The starting design was a 65-residue minibinder that lay against a MaoC-like domain-containing protein, pairing one of its strands with a target strand and resting its helix on the neighbouring surface.

Target sequence: MSVNSADLAVGTEIGSRTLEISRADLVKYAGASGDFNPIHWNDRFAREVELPGVIAHGMFTMGAAVQLVTDWIGDPGAVVSYGTRFTKPVPVADIDGAPGAVVEVTGVVGALNNDAGTARIDLTVTLDGQKVLVKAQAVVRLT

Starting binder sequence: RRYTLRRSVERTDEAVYLIADMYNEDGELVAQAIKRIDLHTDYISVQANLTDKGGELLSILALAV

Along the binder's fourth strand, Ile44, Val46, Ala48 and Leu50 made backbone hydrogen bonds with the target's Phe86, Thr84, Tyr82 and Val80, respectively. From the binder's helix, Leu58 met target Val66 and Tyr82, while Leu63 met Tyr29, Ala32 and Ser33. Every structure and effect on binding described here was predicted by computation, not measured. Each mutant was built on and compared with the template, meaning the best design up to that point.

## Mutant 1: Q47E and D52E

Binder Gln47 had grazed target Ser81, Tyr82 and Gly83, and Asp52 had formed a salt bridge with target Arg141. Changing both to glutamate was predicted to hurt binding severely. The mutant could not be placed reliably on the target, so its contacts offered no explanation, and neither replacement could be blamed alone.

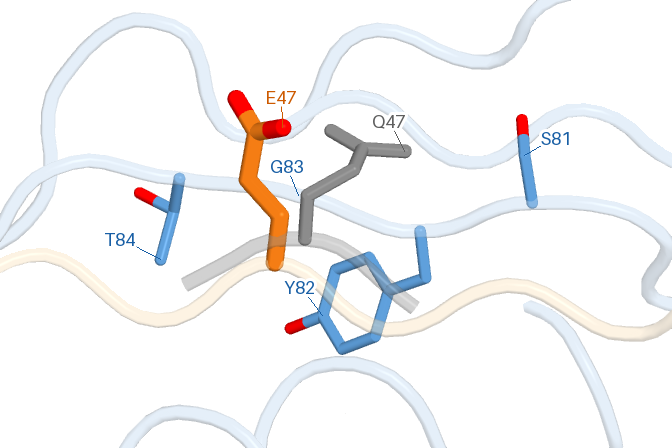
Q47E, with the mutant laid onto the template's pose, showing the old side chain in gray, the new in orange and target Ser81, Tyr82, Gly83 and Thr84 in blue. Only one of the repeated predictions is pictured each time, with dashes for its possible hydrogen bonds; a bond that most other predictions lack is treated as absent in the text.

## Mutant 2: A48I, K53D and L63A

In the binder, Ala48 had paired with the backbone of target Tyr82, Lys53 had lacked a steady partner, and Leu63 had rested on target Tyr29, Ala32 and Ser33. The mutant's predicted affinity was lower than the template's. Ile48 kept the backbone bond and reached target Met62, Asp53 stayed free, and Ala63 only brushed the patch that leucine had covered. Losing that nonpolar cover was a plausible cause, though it was not tested separately.

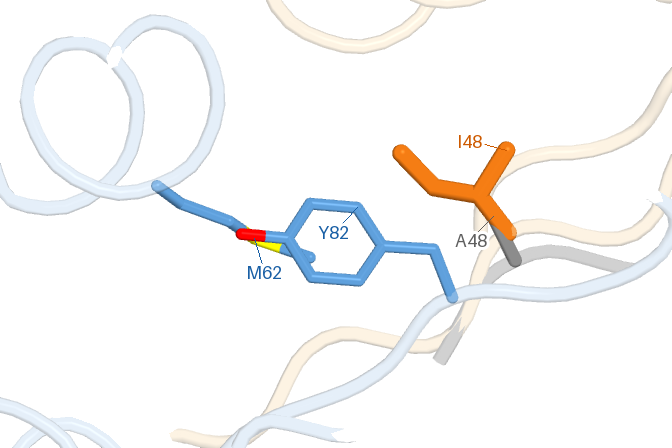
A48I beside target Met62 and Tyr82.

## Mutant 3: S45L, A48I and L50I

Binder Ser45 had leaned on target Arg85, Ala48 had bonded to Tyr82, and Leu50 had lain against Val79 and Val80. In the computed complex, the three replacements together enhanced affinity, and this mutant became the template.

Both isoleucines preserved their backbone bonds, while Leu45 only skimmed target Thr84 and Arg85. Binder Gln47 and Asn49 gained hydrogen bonds to target Ser81, and Asp52 lost its salt bridge. Isoleucine branches at the beta carbon and favors an extended backbone, so the pair may have steadied the strand. The presence of A48I here also made it a less likely culprit in mutant 2.

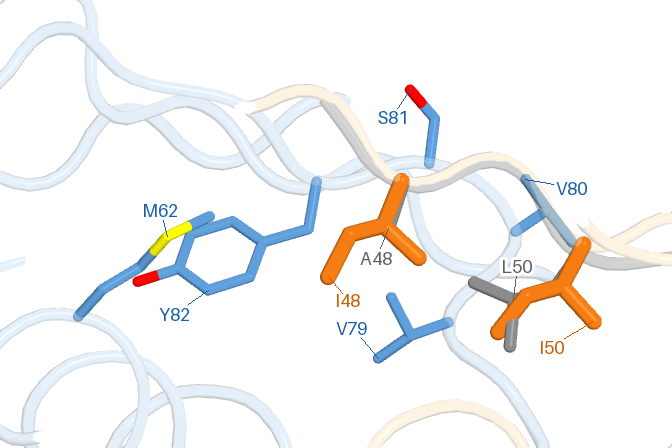
L50I and A48I with target Met62, Val79, Val80, Ser81 and Tyr82.

## Mutant 4: I48T

Binder Ile48 had been joined to target Tyr82 through the backbone. According to the prediction, I48T made the binder much worse at holding the target, and no dependable bound arrangement emerged. Threonine is also beta-branched, so branching alone was evidently insufficient. Its hydroxyl was probably ill suited to the nonpolar surroundings near target Met62, which had accepted alanine and isoleucine.

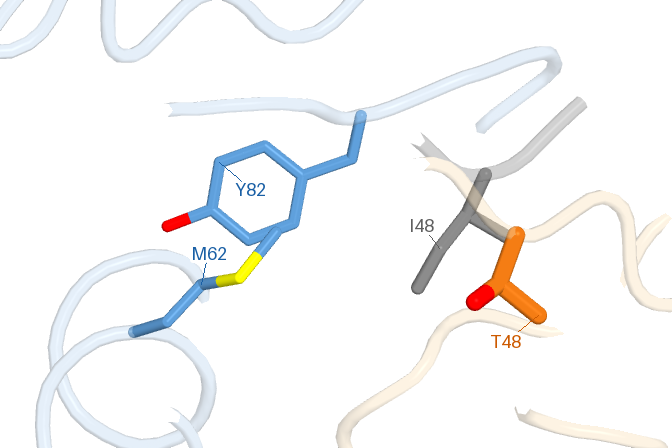
I48T near target Met62 and Tyr82.

## Mutant 5: Q47E and I48F

Binder Gln47 had hydrogen-bonded to target Ser81, next to the backbone link between Ile48 and target Tyr82. The modeled complex suggested that these replacements loosened binding relative to the template.

The binder shifted. Phe48 lay against target Val79 and bonded to the backbone of Val80, while Glu47 made little contact. Binder Tyr43 found target Gly83, Thr84 and Lys135, but Ile44 lost its bond to Phe86, and Val46 left Met59 and Met62. The ring may have been too bulky for the original strand alignment, although Q47E could have contributed.

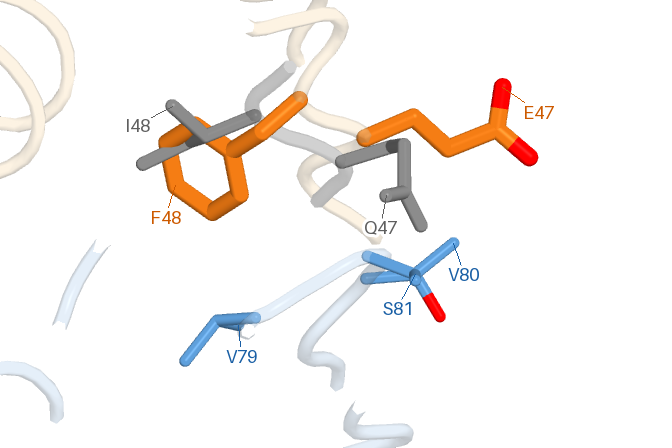
I48F and Q47E by target Val79, Val80 and Ser81, with the old binder laid onto the new pose.

## Mutant 6: I44M and I50E

Binder Ile44 had both bonded to and pressed against target Phe86, and Ile50 had paired with target Val80. The double change hurt predicted binding badly, leaving the binder's position uncertain. Removing a beta-branched residue from each end of the pairing, while bringing a charge near the target's valines, may have destabilized the strand.

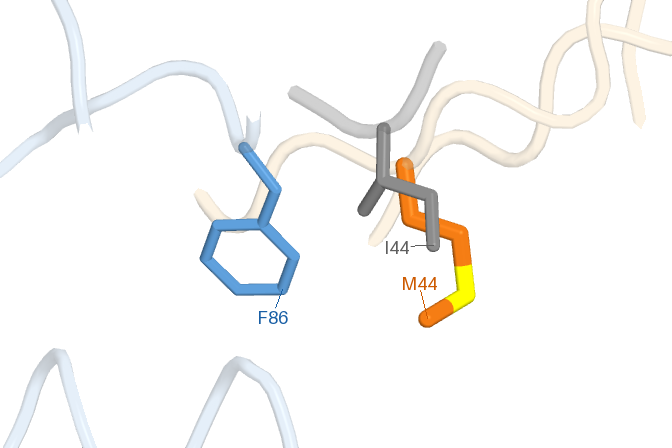
I44M beside target Phe86, with the mutant laid onto the template's pose.

## Mutant 7: I44Y, I50M and L63F

Binder Ile44 and Ile50 had held target Phe86 and Val80, while Leu63 had covered Tyr29, Ala32 and Ser33. This mutant's computed affinity was far lower than the template's. No trustworthy complex was obtained, so crowding by the two new rings remained a conjecture.

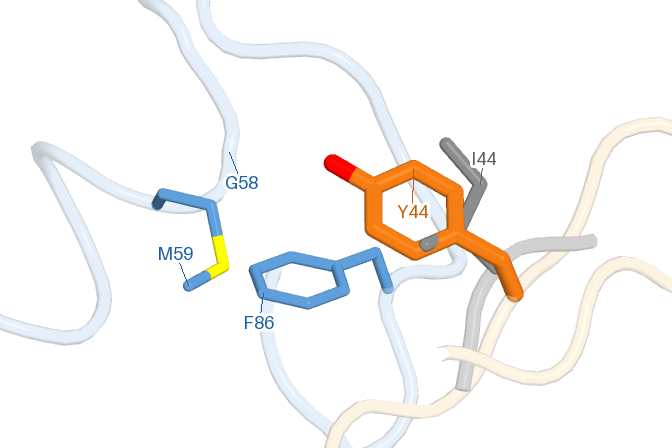
I44Y with target Gly58, Met59 and Phe86.

## Mutant 8: I44F and G55I

Binder Ile44 had sat against target Phe86, and Gly55, in a loop, had lightly touched target Pro76 and Gly77. The pair was predicted to reduce affinity greatly, and the binder found no well-defined placement. A ring at position 44 might have fitted poorly, or the loop might have needed glycine's small size and flexibility.

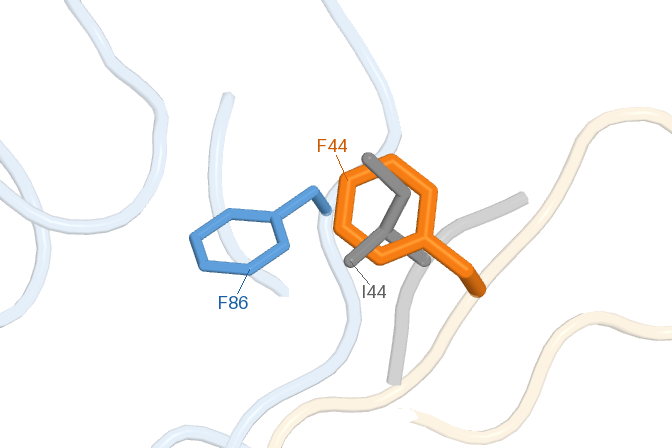
I44F next to target Phe86.

## Mutant 9: V46A and Q47M

Binder Val46 had nestled among target Met59, Met62 and Phe86 while its backbone bonded to Thr84, and Gln47 had bonded to Ser81. By prediction, these replacements left the binder far less able to hold the target. New contacts could not be assigned with confidence. Alanine would probably underfill the hydrophobic pocket, though a cost from Q47M was not excluded.

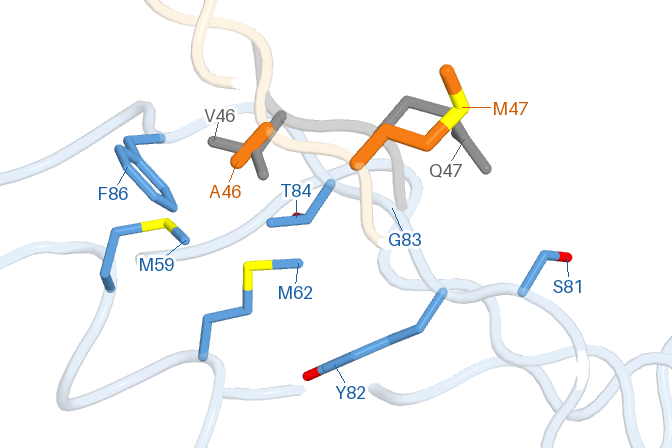
V46A and Q47M with target Met59, Met62, Ser81 through Thr84, and Phe86.

## Mutant 10: L45D and D52E

Binder Leu45 had made only glancing contact with target Thr84 and Arg85, and Asp52 no longer had a steady partner. The modeled complex suggested that the replacements tightened binding greatly, and both were carried into the new template.

Asp45 lay along target Arg85 and formed a salt bridge with it, whereas Glu52 scarcely reached Arg141. The hydrogen bonds from binder Gln47 and Asn49 to target Ser81 disappeared. Exchanging a poorly engaged leucine for a complementary charge was the likeliest source of the gain, although L45D was not tried alone.

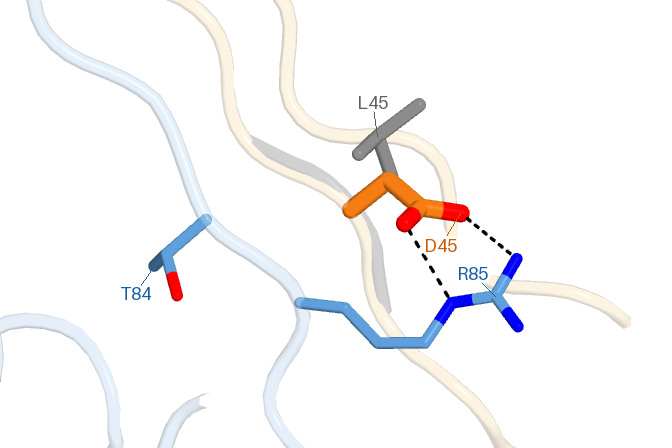
L45D alongside target Thr84 and Arg85.

## Mutant 11: Y43D, I50L and E52D

Binder Tyr43 had rested on target Arg85 and Thr87, Ile50 now lay against Val80 as well as bonding to it, and Glu52 had grazed Arg141. The combined change was predicted to hurt binding.

Asp43 and Asp52 formed salt bridges with target Arg85 and Arg141, respectively, and Leu50 kept the backbone bond while contacting Val79. The added charge pairs apparently did not repay the loss of tyrosine's broad surface or isoleucine's strand preference, perhaps because Arg85 already had a partner in binder Asp45.

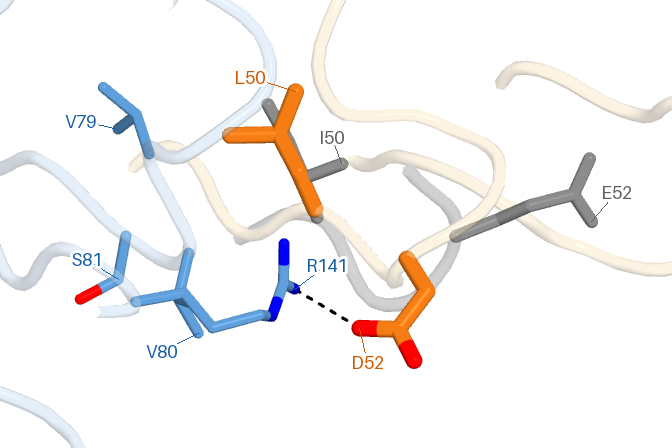
I50L and E52D with target Val79, Val80, Ser81 and Arg141.

## Mutant 12: V46L

Binder Val46 had occupied the pocket formed by target Met59, Met62 and Phe86. With leucine there, predicted affinity was far lower than the template's. Leu46 touched the same residues and kept the backbone bond to Thr84, so the contacts did not explain the loss. The site may have required valine's compact, beta-branched shape.

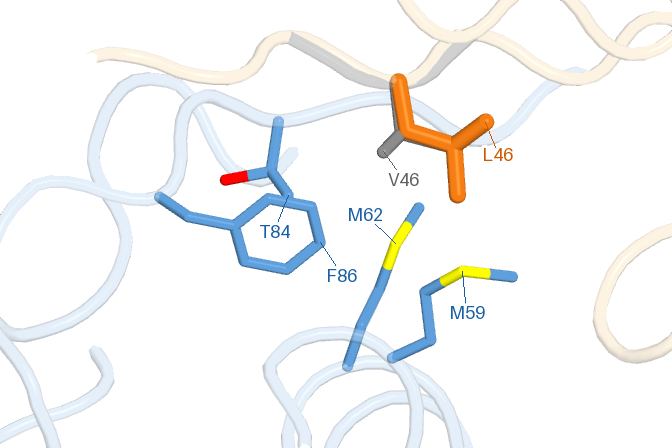
V46L among target Met59, Met62, Thr84 and Phe86.

## Mutant 13: I44M and V65Q

Binder Ile44 had engaged target Phe86, and the terminal Val65 had leaned on Met59. In the computed complex, these replacements sharply reduced affinity.

Met44 retained the contacts with Phe86, but Gln65 moved to target Ser33 and Asp35. Binder Leu58 lost touch with target Val79, and Leu63 with Tyr29 and Ser33. A polar terminus may have drawn the helix out of position, though methionine could also have weakened the strand.

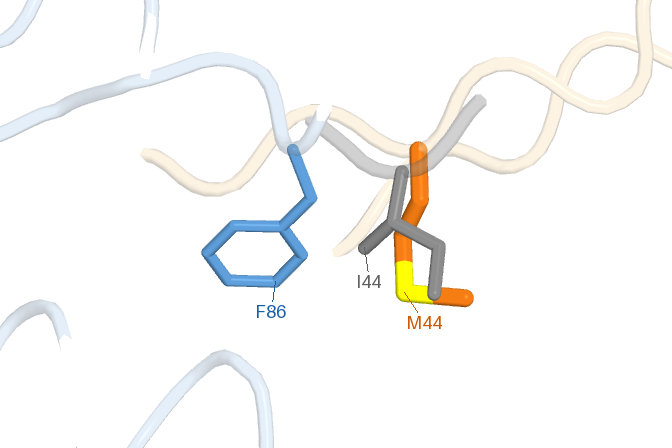
I44M against target Phe86.

## Mutant 14: I44V and Q47F

Binder Ile44 had adjoined target Phe86, while Gln47 by now only skimmed Ser81, Tyr82 and Gly83. According to the prediction, the mutant was about as good at holding the target as the template, which was retained.

Val44 reproduced isoleucine's contacts, Phe47 hardly engaged the target, and binder Lys53 gained contact with target Gly77. Unlike the other substitutes at position 44, valine kept the beta branch, which may explain why it was tolerated.

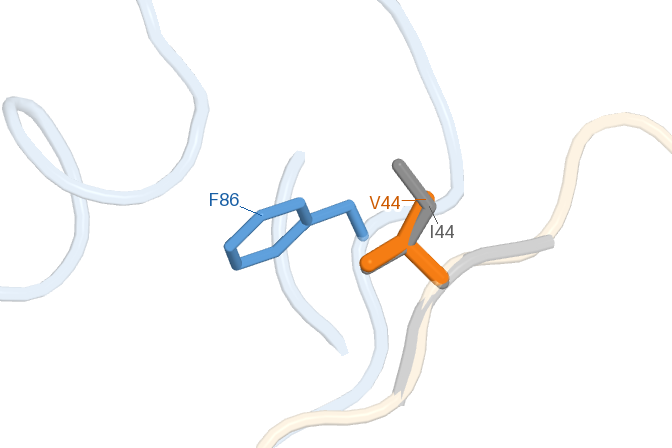
I44V beside target Phe86.

## Mutant 15: V46S and T51W

Binder Val46 had sat between target Met59, Met62 and Phe86, and Thr51 had just reached Arg141. The modeled complex suggested much looser binding than the template's.

Ser46 kept the backbone bond and touched Met62 and Phe86, but lost Met59. Trp51 found no lasting partner, while binder Lys53 again met target Gly77. A small polar side chain in a hydrophobic pocket was the more probable fault, though the two replacements were not separated.

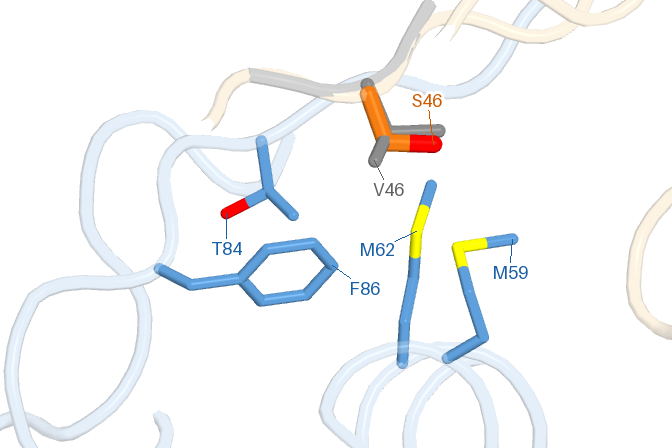
V46S among target Met59, Met62, Thr84 and Phe86.

## Mutant 16: A62L

Ala62, on the binder's helix, had made only faint contact with target Tyr29 and Met59. The A62L change was predicted to help binding, and it was kept.

Leu62 extended across target Met59, Met62, Gly63 and Tyr82, and its backbone hydrogen-bonded to Tyr29. Binder Lys53 also touched target Gly77, as it had in mutants that brought no gain. The benefit therefore probably came from leucine filling nonpolar space that alanine had left open.

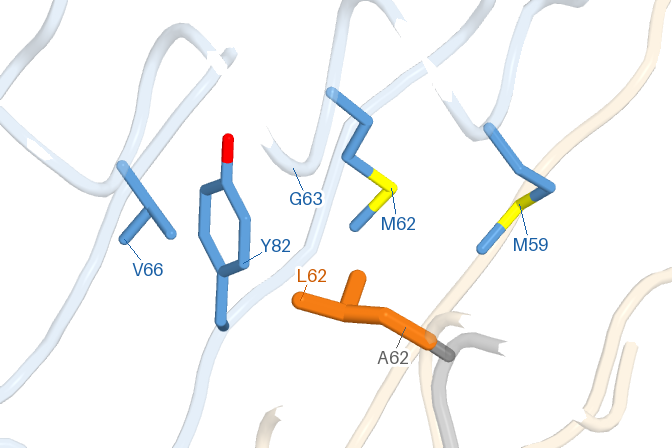
A62L with target Met59, Met62, Gly63, Val66 and Tyr82.

## The resulting design and the target's preferences

Mutant 16 was the best of the series, with far stronger predicted binding than the starting design and a confidently modeled interface. It differed from the start by S45D, A48I, L50I, D52E and A62L.

Final binder sequence: RRYTLRRSVERTDEAVYLIADMYNEDGELVAQAIKRIDLHTDYIDVQINITEKGGELLSILLLAV

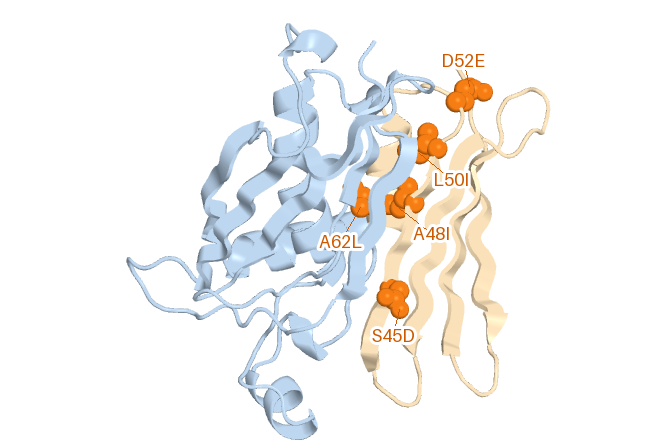
The whole final complex, with the target in pale blue, the binder in pale orange and the side chains that differ from the start as orange spheres.

The predictions favored a binder strand paired with the target from Val80 to Phe86, carrying nonpolar, beta-branched side chains: isoleucine or valine at position 44, valine at 46, and isoleucine at 48 and 50. Single replacements supported this at 46 and 48, while the evidence at 44 and 50 came from combinations. On the strand's other face, they favored Asp45 opposite target Arg85, with Tyr43 retained beside it. In and just beyond the binder's helix, they favored Leu62 and Val65 against the surface around target Met59, and Leu63 over Tyr29, Ala32 and Ser33.

The predictions argued against resizing Val46, placing polar residues at 46, 48, 50 or 65, shortening Leu63, and introducing methionine at 44, glutamate at 47 or aromatic rings at 44 or 48, although most of these were tried only alongside other replacements. Hydrogen bonds to target Ser81 and a salt bridge to Arg141 appeared dispensable when the strand fitted closely and Arg85 had an acidic partner.